Sequence edits to a minibinder against an acyl carrier protein

The target is an acyl carrier protein from Flavobacteriaceae, possibly a single domain of it.

Target sequence: MDYIKKTIKDFFYEFIEDIELGDEEDYFESGIVNSLFAMQLVLFIEKTFKLQLTGEDLDIKKMNTINAVVELVNKKLEKVGQE

Starting binder sequence: NVISEEELEELRRRVRYKGEALAKNFGIKDPLEIAKFILRYAVLALAQELGIDDMEEAEEFAKEFTKNAKTKEEAEKSLKRAFEIFREAIEELQ

Folding the sequences together gives this model.
Amino acid sequence: MDYIKKTIKDFFYEFIEDIELGDEEDYFESGIVNSLFAMQLVLFIEKTFKLQLTGEDLDIKKMNTINAVVELVNKKLEKVGQE
Amino acid sequence: NVISEEELEELRRRVRYKGEALAKNFGIKDPLEIAKFILRYAVLALAQELGIDDMEEAEEFAKEFTKNAKTKEEAEKSLKRAFEIFREAIEELQ
């Protein structure tokens, strides 16, 4: 498991103890998490990876699974490197 | 440790912009509910800036600031109050 994915999964399991999530499982549809979790996730990503998420990044469909969040972070980090 | 007025205003704008964007992505269209959503996001962001690492504690602050807002105007006043509290808290860390 790569560093980014492990970091994101560790965050999820701190919040939703004792619940196993598949990497492609939509955690908003399941009702396991809510809008407050989405807010905390955005703040966590920005702080942990030293990124800024803009309006186009704040799409729930881009953050509704663990793999989706990993992809978002990877894309943002790639753009920082192109700066 | 002191935040400038320009930095505070920029933080206020970023929080409002990101909170509004998230609210729309959750399909929230009621102006009162949008204002409350922004307020919750702002409180969480401010808690993070103050070093509050306990997500449950930060969420309780967010719920407390929104629980009595019955109008958009009340939610906006609570948002201004949250930023005033943040400024006071930062000054005490001096």

Every structure and every outcome below is a computer model's estimate of the interface, not a laboratory measurement.

The first round makes one edit in the binder's helix 1, K18->R, with the starting design as the template. Computed binding goes down, and the template stays as it was. In the template, K18 forms a salt bridge with the target's E46 and lies against its L58. R18 keeps both contacts and adds a side-chain hydrogen bond to the backbone of the target's L53. Both residues are positively charged, so charge does not separate them, and the contacts do not explain the drop.

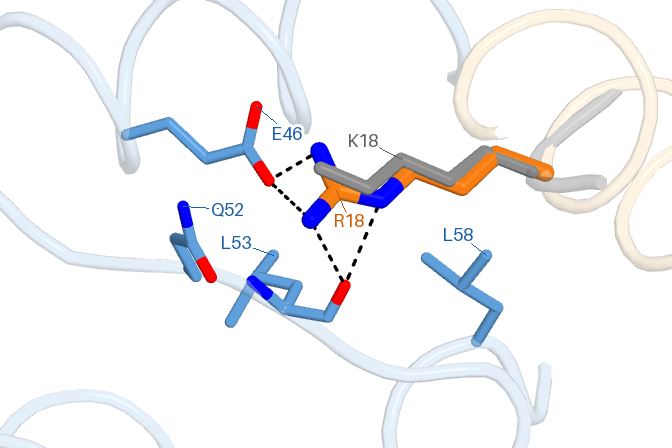
Close-up of K18->R, with the old side chain in gray, the new one in orange and the target's E46, Q52, L53 and L58 in blue. In every panel, a dashed line is a polar contact in that particular model; the text counts only contacts that most of the models share.

The next round edits helix 2 of the binder, A45->P. The edit is predicted to weaken binding severely, so the template keeps A45. There, the small alanine rests against the target's L43. With P45 the model no longer settles on a dependable placement for the binder, so no new contacts can be read. A likely reason is that proline disrupts a helix when placed within it, which would disturb the neighbors of residue 45 as well as the residue itself.

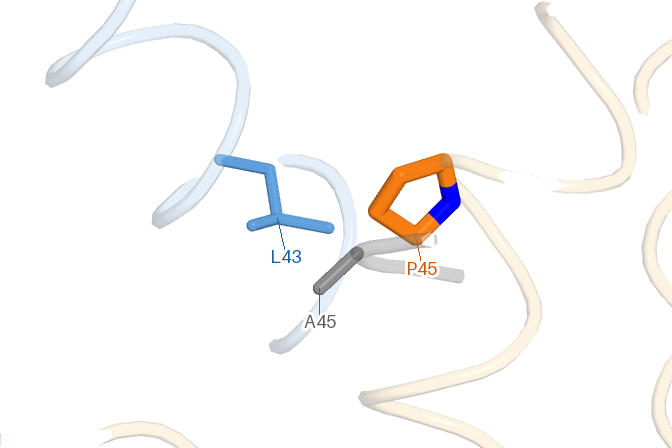
Close-up of A45->P, with the variant laid onto the earlier design's pose and the target's L43 shown.

Two edits come together in the following round: Y41->R in helix 2 and E59->D in helix 3. Predicted affinity falls steeply, and neither edit is kept. In the template, Y41 covers the target's M39 and L43, while E59 sits against its L36. The double variant has no reliable modelled pose, so the fate of these contacts is unknown. The arginine may be the poorer fit, since it puts a charge where an aromatic ring had met hydrophobic side chains, but the pair does not show which edit does the damage.

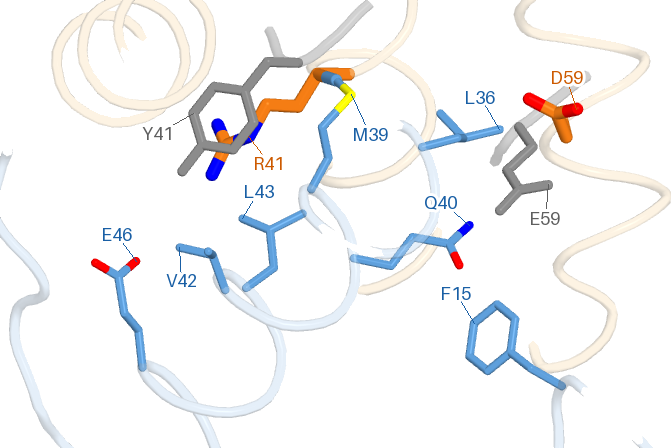
Close-up of Y41->R and E59->D, with the target's F15, L36, M39, Q40, V42, L43 and E46.

At the start of helix 3, M55->H is tried alone. It is predicted to strengthen binding, and H55 enters the template. M55 had packed against the target's F11, F15 and Q40, and its backbone had hydrogen-bonded to Q40. H55 gives up F11 and that backbone bond, stays on F15 and now also lies against the target's E14. Elsewhere, the binder's E59 gains a hydrogen bond to Q40. Histidine is polar and can carry a positive charge, which probably suits the acidic E14 better than methionine does.

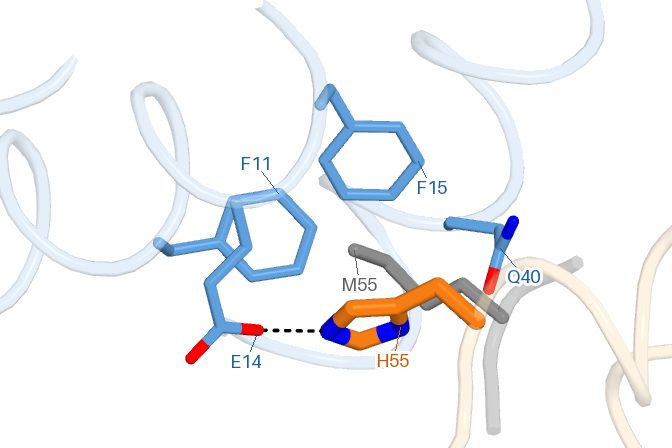
Close-up of M55->H, with the target's F11, E14, F15 and Q40.

The same position is edited again in the next round, H55->P. This is predicted to be harmful, and the template retains H55. P55 still touches the target's F15, and its backbone hydrogen-bonds to Q40, but the contact with E14 is gone. The result fits the idea that a polar side chain beside E14 is worth more here than the regained backbone bond.

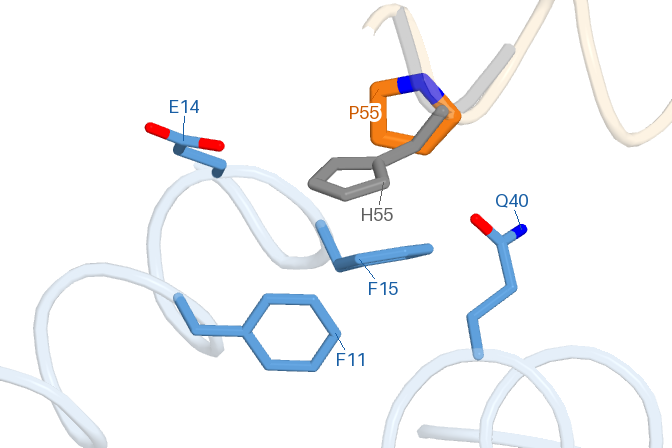
Close-up of H55->P, with the target's F11, E14, F15 and Q40.

Next come L44->Y in helix 2 and E59->K in helix 3. Computed binding goes down, and the template is unchanged. Y44 still packs against the target's M39 and Q40, as L44 did. The clearer change is at residue 59, where the glutamate had rested on L36 and hydrogen-bonded to Q40, while K59 finds no lasting partner on the target. The binder's R40 also loses its contact with L36. The lost contacts suggest that the lysine is the weaker substitution, although the edits are not separated.

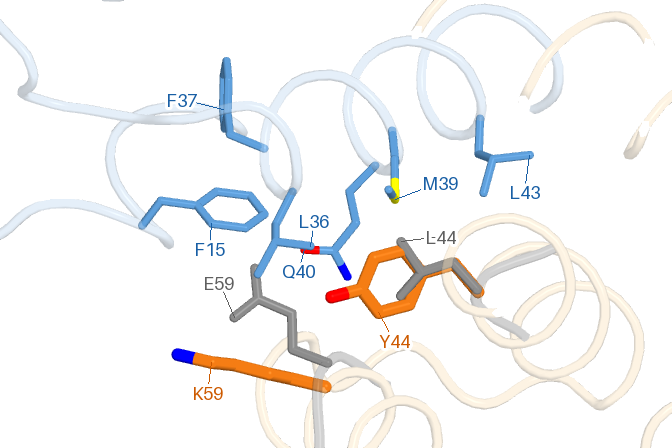
Close-up of L44->Y and E59->K, with the target's L36, F37, M39, Q40, L43 and F15.

The next pair is R14->V in helix 1 and Y41->T in helix 2. It is predicted to weaken binding, and R14 and Y41 both remain in the template. R14 had hydrogen-bonded to the target's Q52; V14 instead packs against L43. T41 keeps M39 and picks up L36 but loses L43. The whole binder shifts in the model, and neighboring contacts rearrange: K18 loses a hydrogen bond to Q52, for example, while L11 gains a contact with L43. Threonine is much smaller than tyrosine and has no ring, so it probably covers this patch less well, but the shift makes any single cause uncertain.

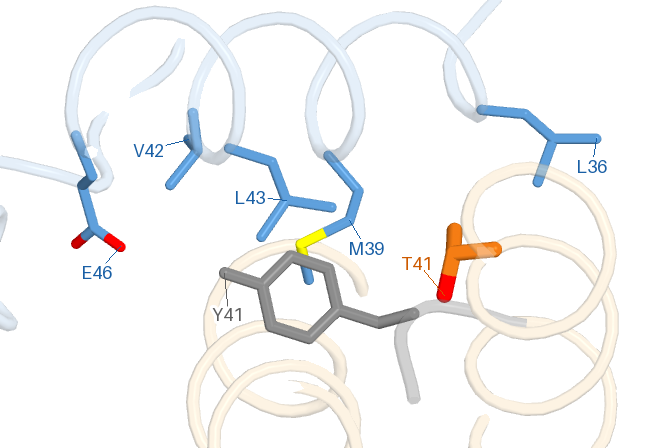
Close-up of Y41->T, with the target's L36, M39, V42, L43 and E46.

L44->Q and E59->L are then made together. Predicted affinity falls, and the template stands. Q44 hydrogen-bonds to the target's Q40 and packs against it, but gives up M39. L59 holds on to L36 yet cannot replace the hydrogen bond that E59 makes to Q40. The backbone of H55 gains a bond to Q40, evidently without making up the difference. One reading is that the polarity is misplaced at both sites: a polar group arrives near M39 and one disappears near Q40.

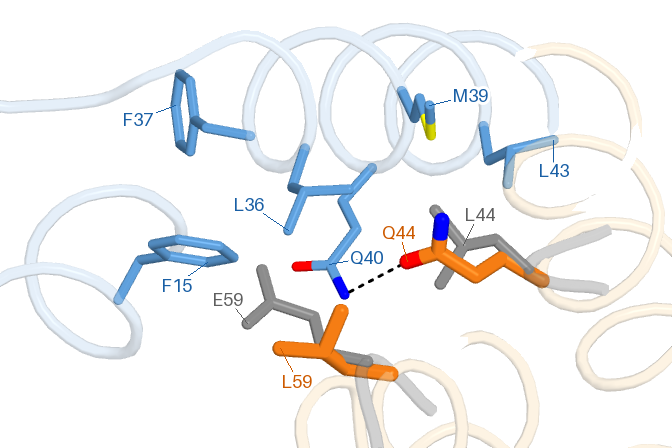
Close-up of L44->Q and E59->L, with the target's F15, L36, F37, M39, Q40 and L43.

The following round combines Y17->F in helix 1 with F37->L in helix 2. The pair is predicted to be very harmful, and neither edit is carried forward. The side chain of Y17 had hydrogen-bonded to the backbone of the target's G55; F17 lacks the hydroxyl and has little left to do with that residue. L37 keeps M39 but loses S35. Helix 1 also loosens, as A21 leaves L58, L22 leaves V42 and N25 drops a hydrogen bond to the backbone of I60. Losing a polar group at 17 and an aromatic ring at 37 could each contribute.

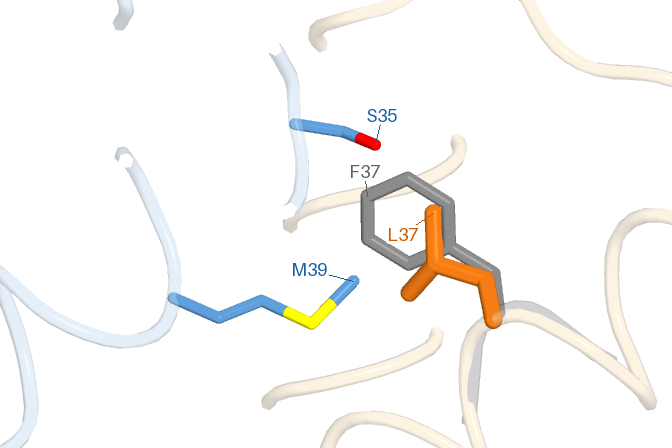
Close-up of F37->L, with the target's S35 and M39.

F37->L returns in the next round, now alongside A21->R in helix 1. Computed binding goes down again, though less drastically, and the template keeps A21 and F37. R21 stays on the target's L58 and adds both packing and a side-chain hydrogen bond to the backbone of G55. L37 again loses S35, while L22 loses V42 and E59 loses its hydrogen bond to Q40. The new contacts at 21 do not rescue the design, and the leucine, present in both of these rounds, is a plausible but unproven burden.

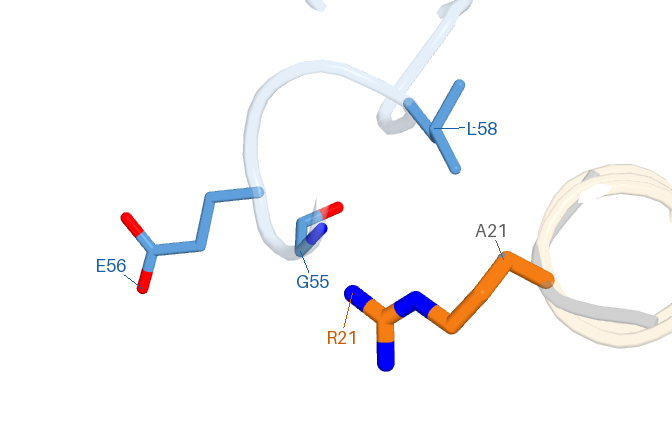
Close-up of A21->R, with the target's G55, E56 and L58.

R40->T in helix 2 is next paired with H55->P. Predicted affinity stays essentially level, so the template is not replaced. T40 loses the target's L36 and keeps M39. P55 once more gives up E14, stays on F15 and bonds to Q40 through its backbone. Since the proline is predicted to be harmful by itself, the shorter, uncharged threonine may be offsetting its cost, but that is an inference across rounds.

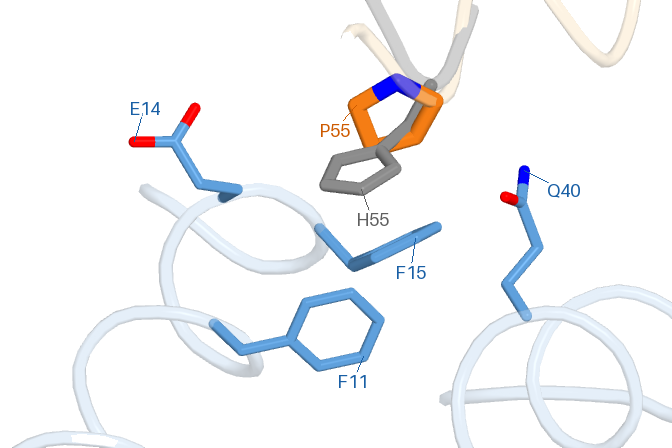
Close-up of H55->P, with the target's F11, E14, F15 and Q40.

R40->T appears again, this time with N25->Q in helix 1. The pair is predicted to be helpful, and both edits join the template. Q25 keeps the side-chain hydrogen bonds to the backbone of the target's L58 and I60 and its packing on D59 and I60, and now packs on L58 too. T40 again gives up L36 and retains M39, while the backbone of H55 gains a bond to Q40. Glutamine is longer than asparagine with the same polar group, which may explain the added reach. How the benefit divides between the edits is not known.

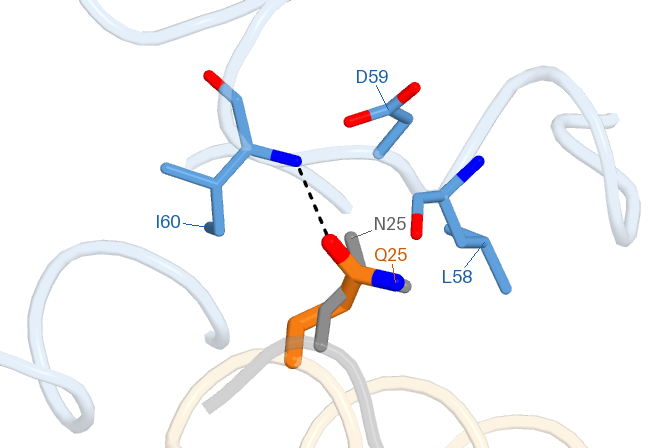
Close-up of N25->Q, with the target's L58, D59 and I60.

Helix 1 is edited again with F26->Y. Computed binding goes down, and F26 stays in the template. The phenylalanine nestles among the target's F28, N34, S35, A38 and I60. Y26 keeps all of these except N34. Farther away, D53 loses its salt bridge with the target's K47, while the backbone of Q48 gains a hydrogen bond to that residue. The added hydroxyl may be unwelcome in a largely hydrophobic pocket.

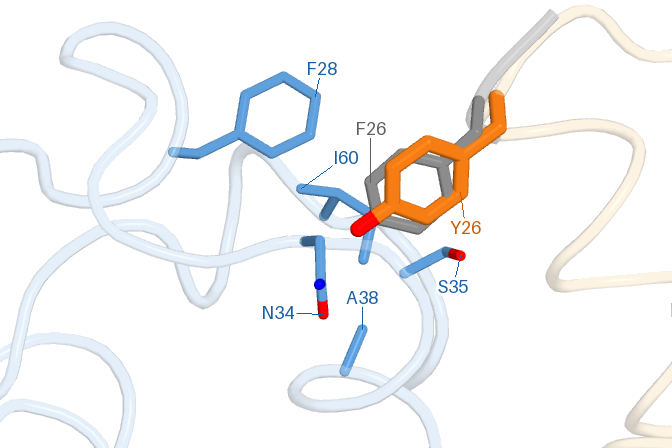
Close-up of F26->Y, with the target's F28, N34, S35, A38 and I60.

The same residue is then changed by F26->I. This too is predicted to weaken binding, and the template is kept. I26 touches only S35 of the residues that F26 had reached. A21 and L22 both lose L58, and L22 trades V42 for A38. Isoleucine is hydrophobic but smaller and without a ring, so it probably fills the pocket poorly.

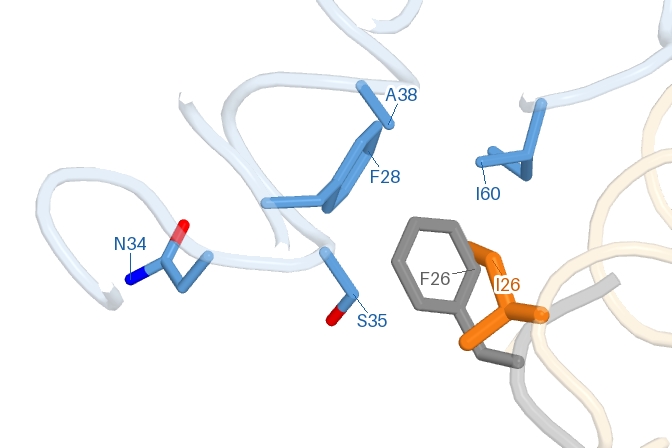
Close-up of F26->I, with the target's F28, N34, S35, A38 and I60.

In helix 2, F37->M and Y41->G are made together. Predicted affinity drops sharply, and both aromatic residues stay. M37 holds S35 but loses M39, and G41 has almost no contact with M39 or L43. K18 shifts from L58 and Q52 toward M39 and V42. Glycine has no side chain with which to cover the target, a likely contributor, though the methionine may add to the loss.

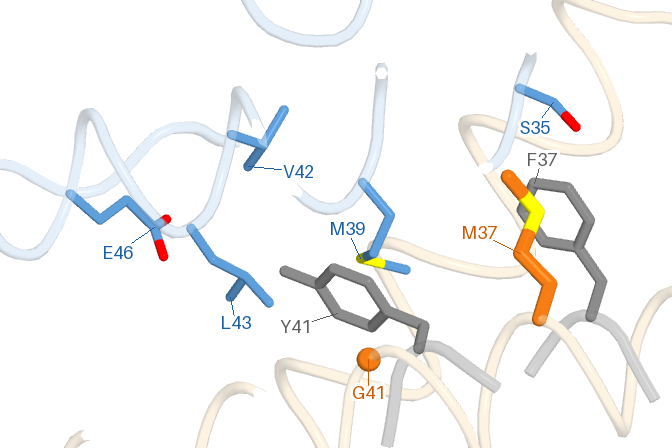
Close-up of F37->M and Y41->G, with the target's S35, M39, V42, L43 and E46.

A21->I in helix 1 and A45->K in helix 2 form the next pair. Computed binding goes up, and both edits enter the template. I21 packs on the target's L58 and K45 on its L43, the same partners the alanines had, while L22 loses M39. Isoleucine offers L58 a larger hydrophobic surface, which may help, but the contact list does not show which edit matters more.

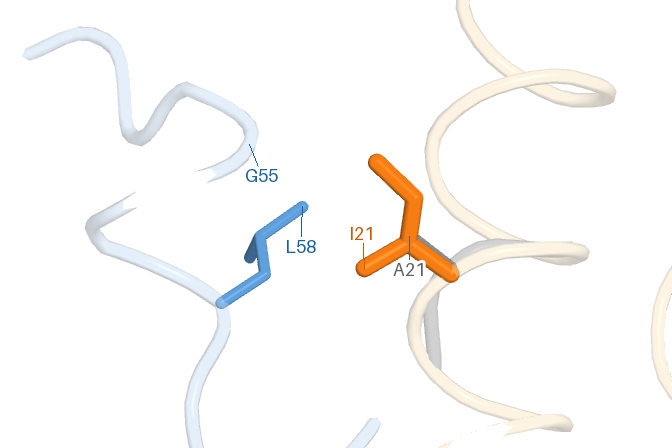
Close-up of A21->I, with the target's G55 and L58.

Y41->F is tested alone on this template. The edit is predicted to be neutral, so Y41 is retained. F41 packs on the target's M39 and L43 just as the tyrosine does. The aromatic ring, common to both, seems to matter here more than the hydroxyl.

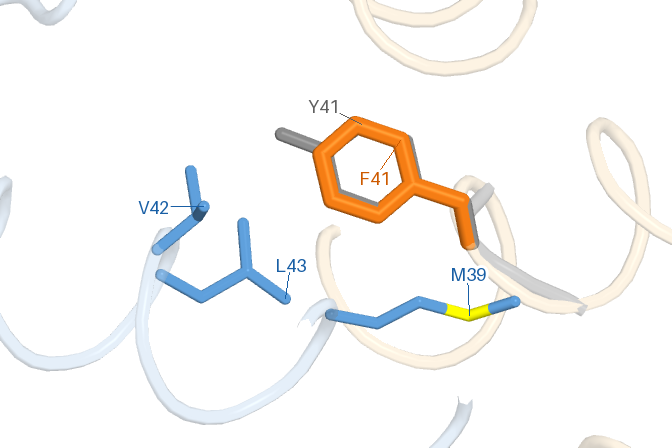
Close-up of Y41->F, with the target's M39, V42 and L43.

The best design overall is therefore the template carrying A21->I, N25->Q, R40->T, A45->K and M55->H, and its predicted binding is far stronger than that of the starting design.

Final binder sequence: NVISEEELEELRRRVRYKGEILAKQFGIKDPLEIAKFILTYAVLKLAQELGIDDHEEAEEFAKEFTKNAKTKEEAEKSLKRAFEIFREAIEELQ

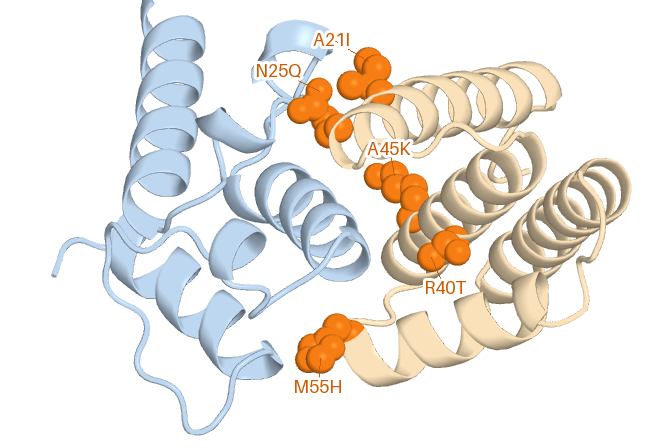
The whole final complex, with the target in pale blue, the binder in pale orange and the side chains that differ from the start as orange spheres.

Taken together, the predictions favor a binder that lays hydrophobic and aromatic side chains along the target's F28, S35, A38, M39, L43, L58 and I60, with polar groups placed at the edges. Position 26 wants phenylalanine itself; an added hydroxyl or a smaller aliphatic side chain is predicted to cost affinity. Position 41 wants an aromatic ring, with or without the hydroxyl; arginine, threonine and glycine all appear in losing pairs. Phenylalanine also looks best at 37, though its replacements were never tested alone. At 21, isoleucine against L58 belongs to a favored pair and arginine to an unfavorable one.

Among the polar positions, lysine at 18 is preferred to arginine beside E46, for reasons the contacts leave open. Glutamine at 25 reaches the backbone around L58 and I60, and histidine at 55 suits the surface near E14 and F15. Glutamate at 59, facing L36 and Q40, is safest left alone, as is tyrosine at 17 near G55, but the evidence for both comes only from paired edits. Threonine at 40 appears acceptable and perhaps useful. Proline at 45 is the clearest thing to avoid, while lysine there is tolerated within a favorable pair.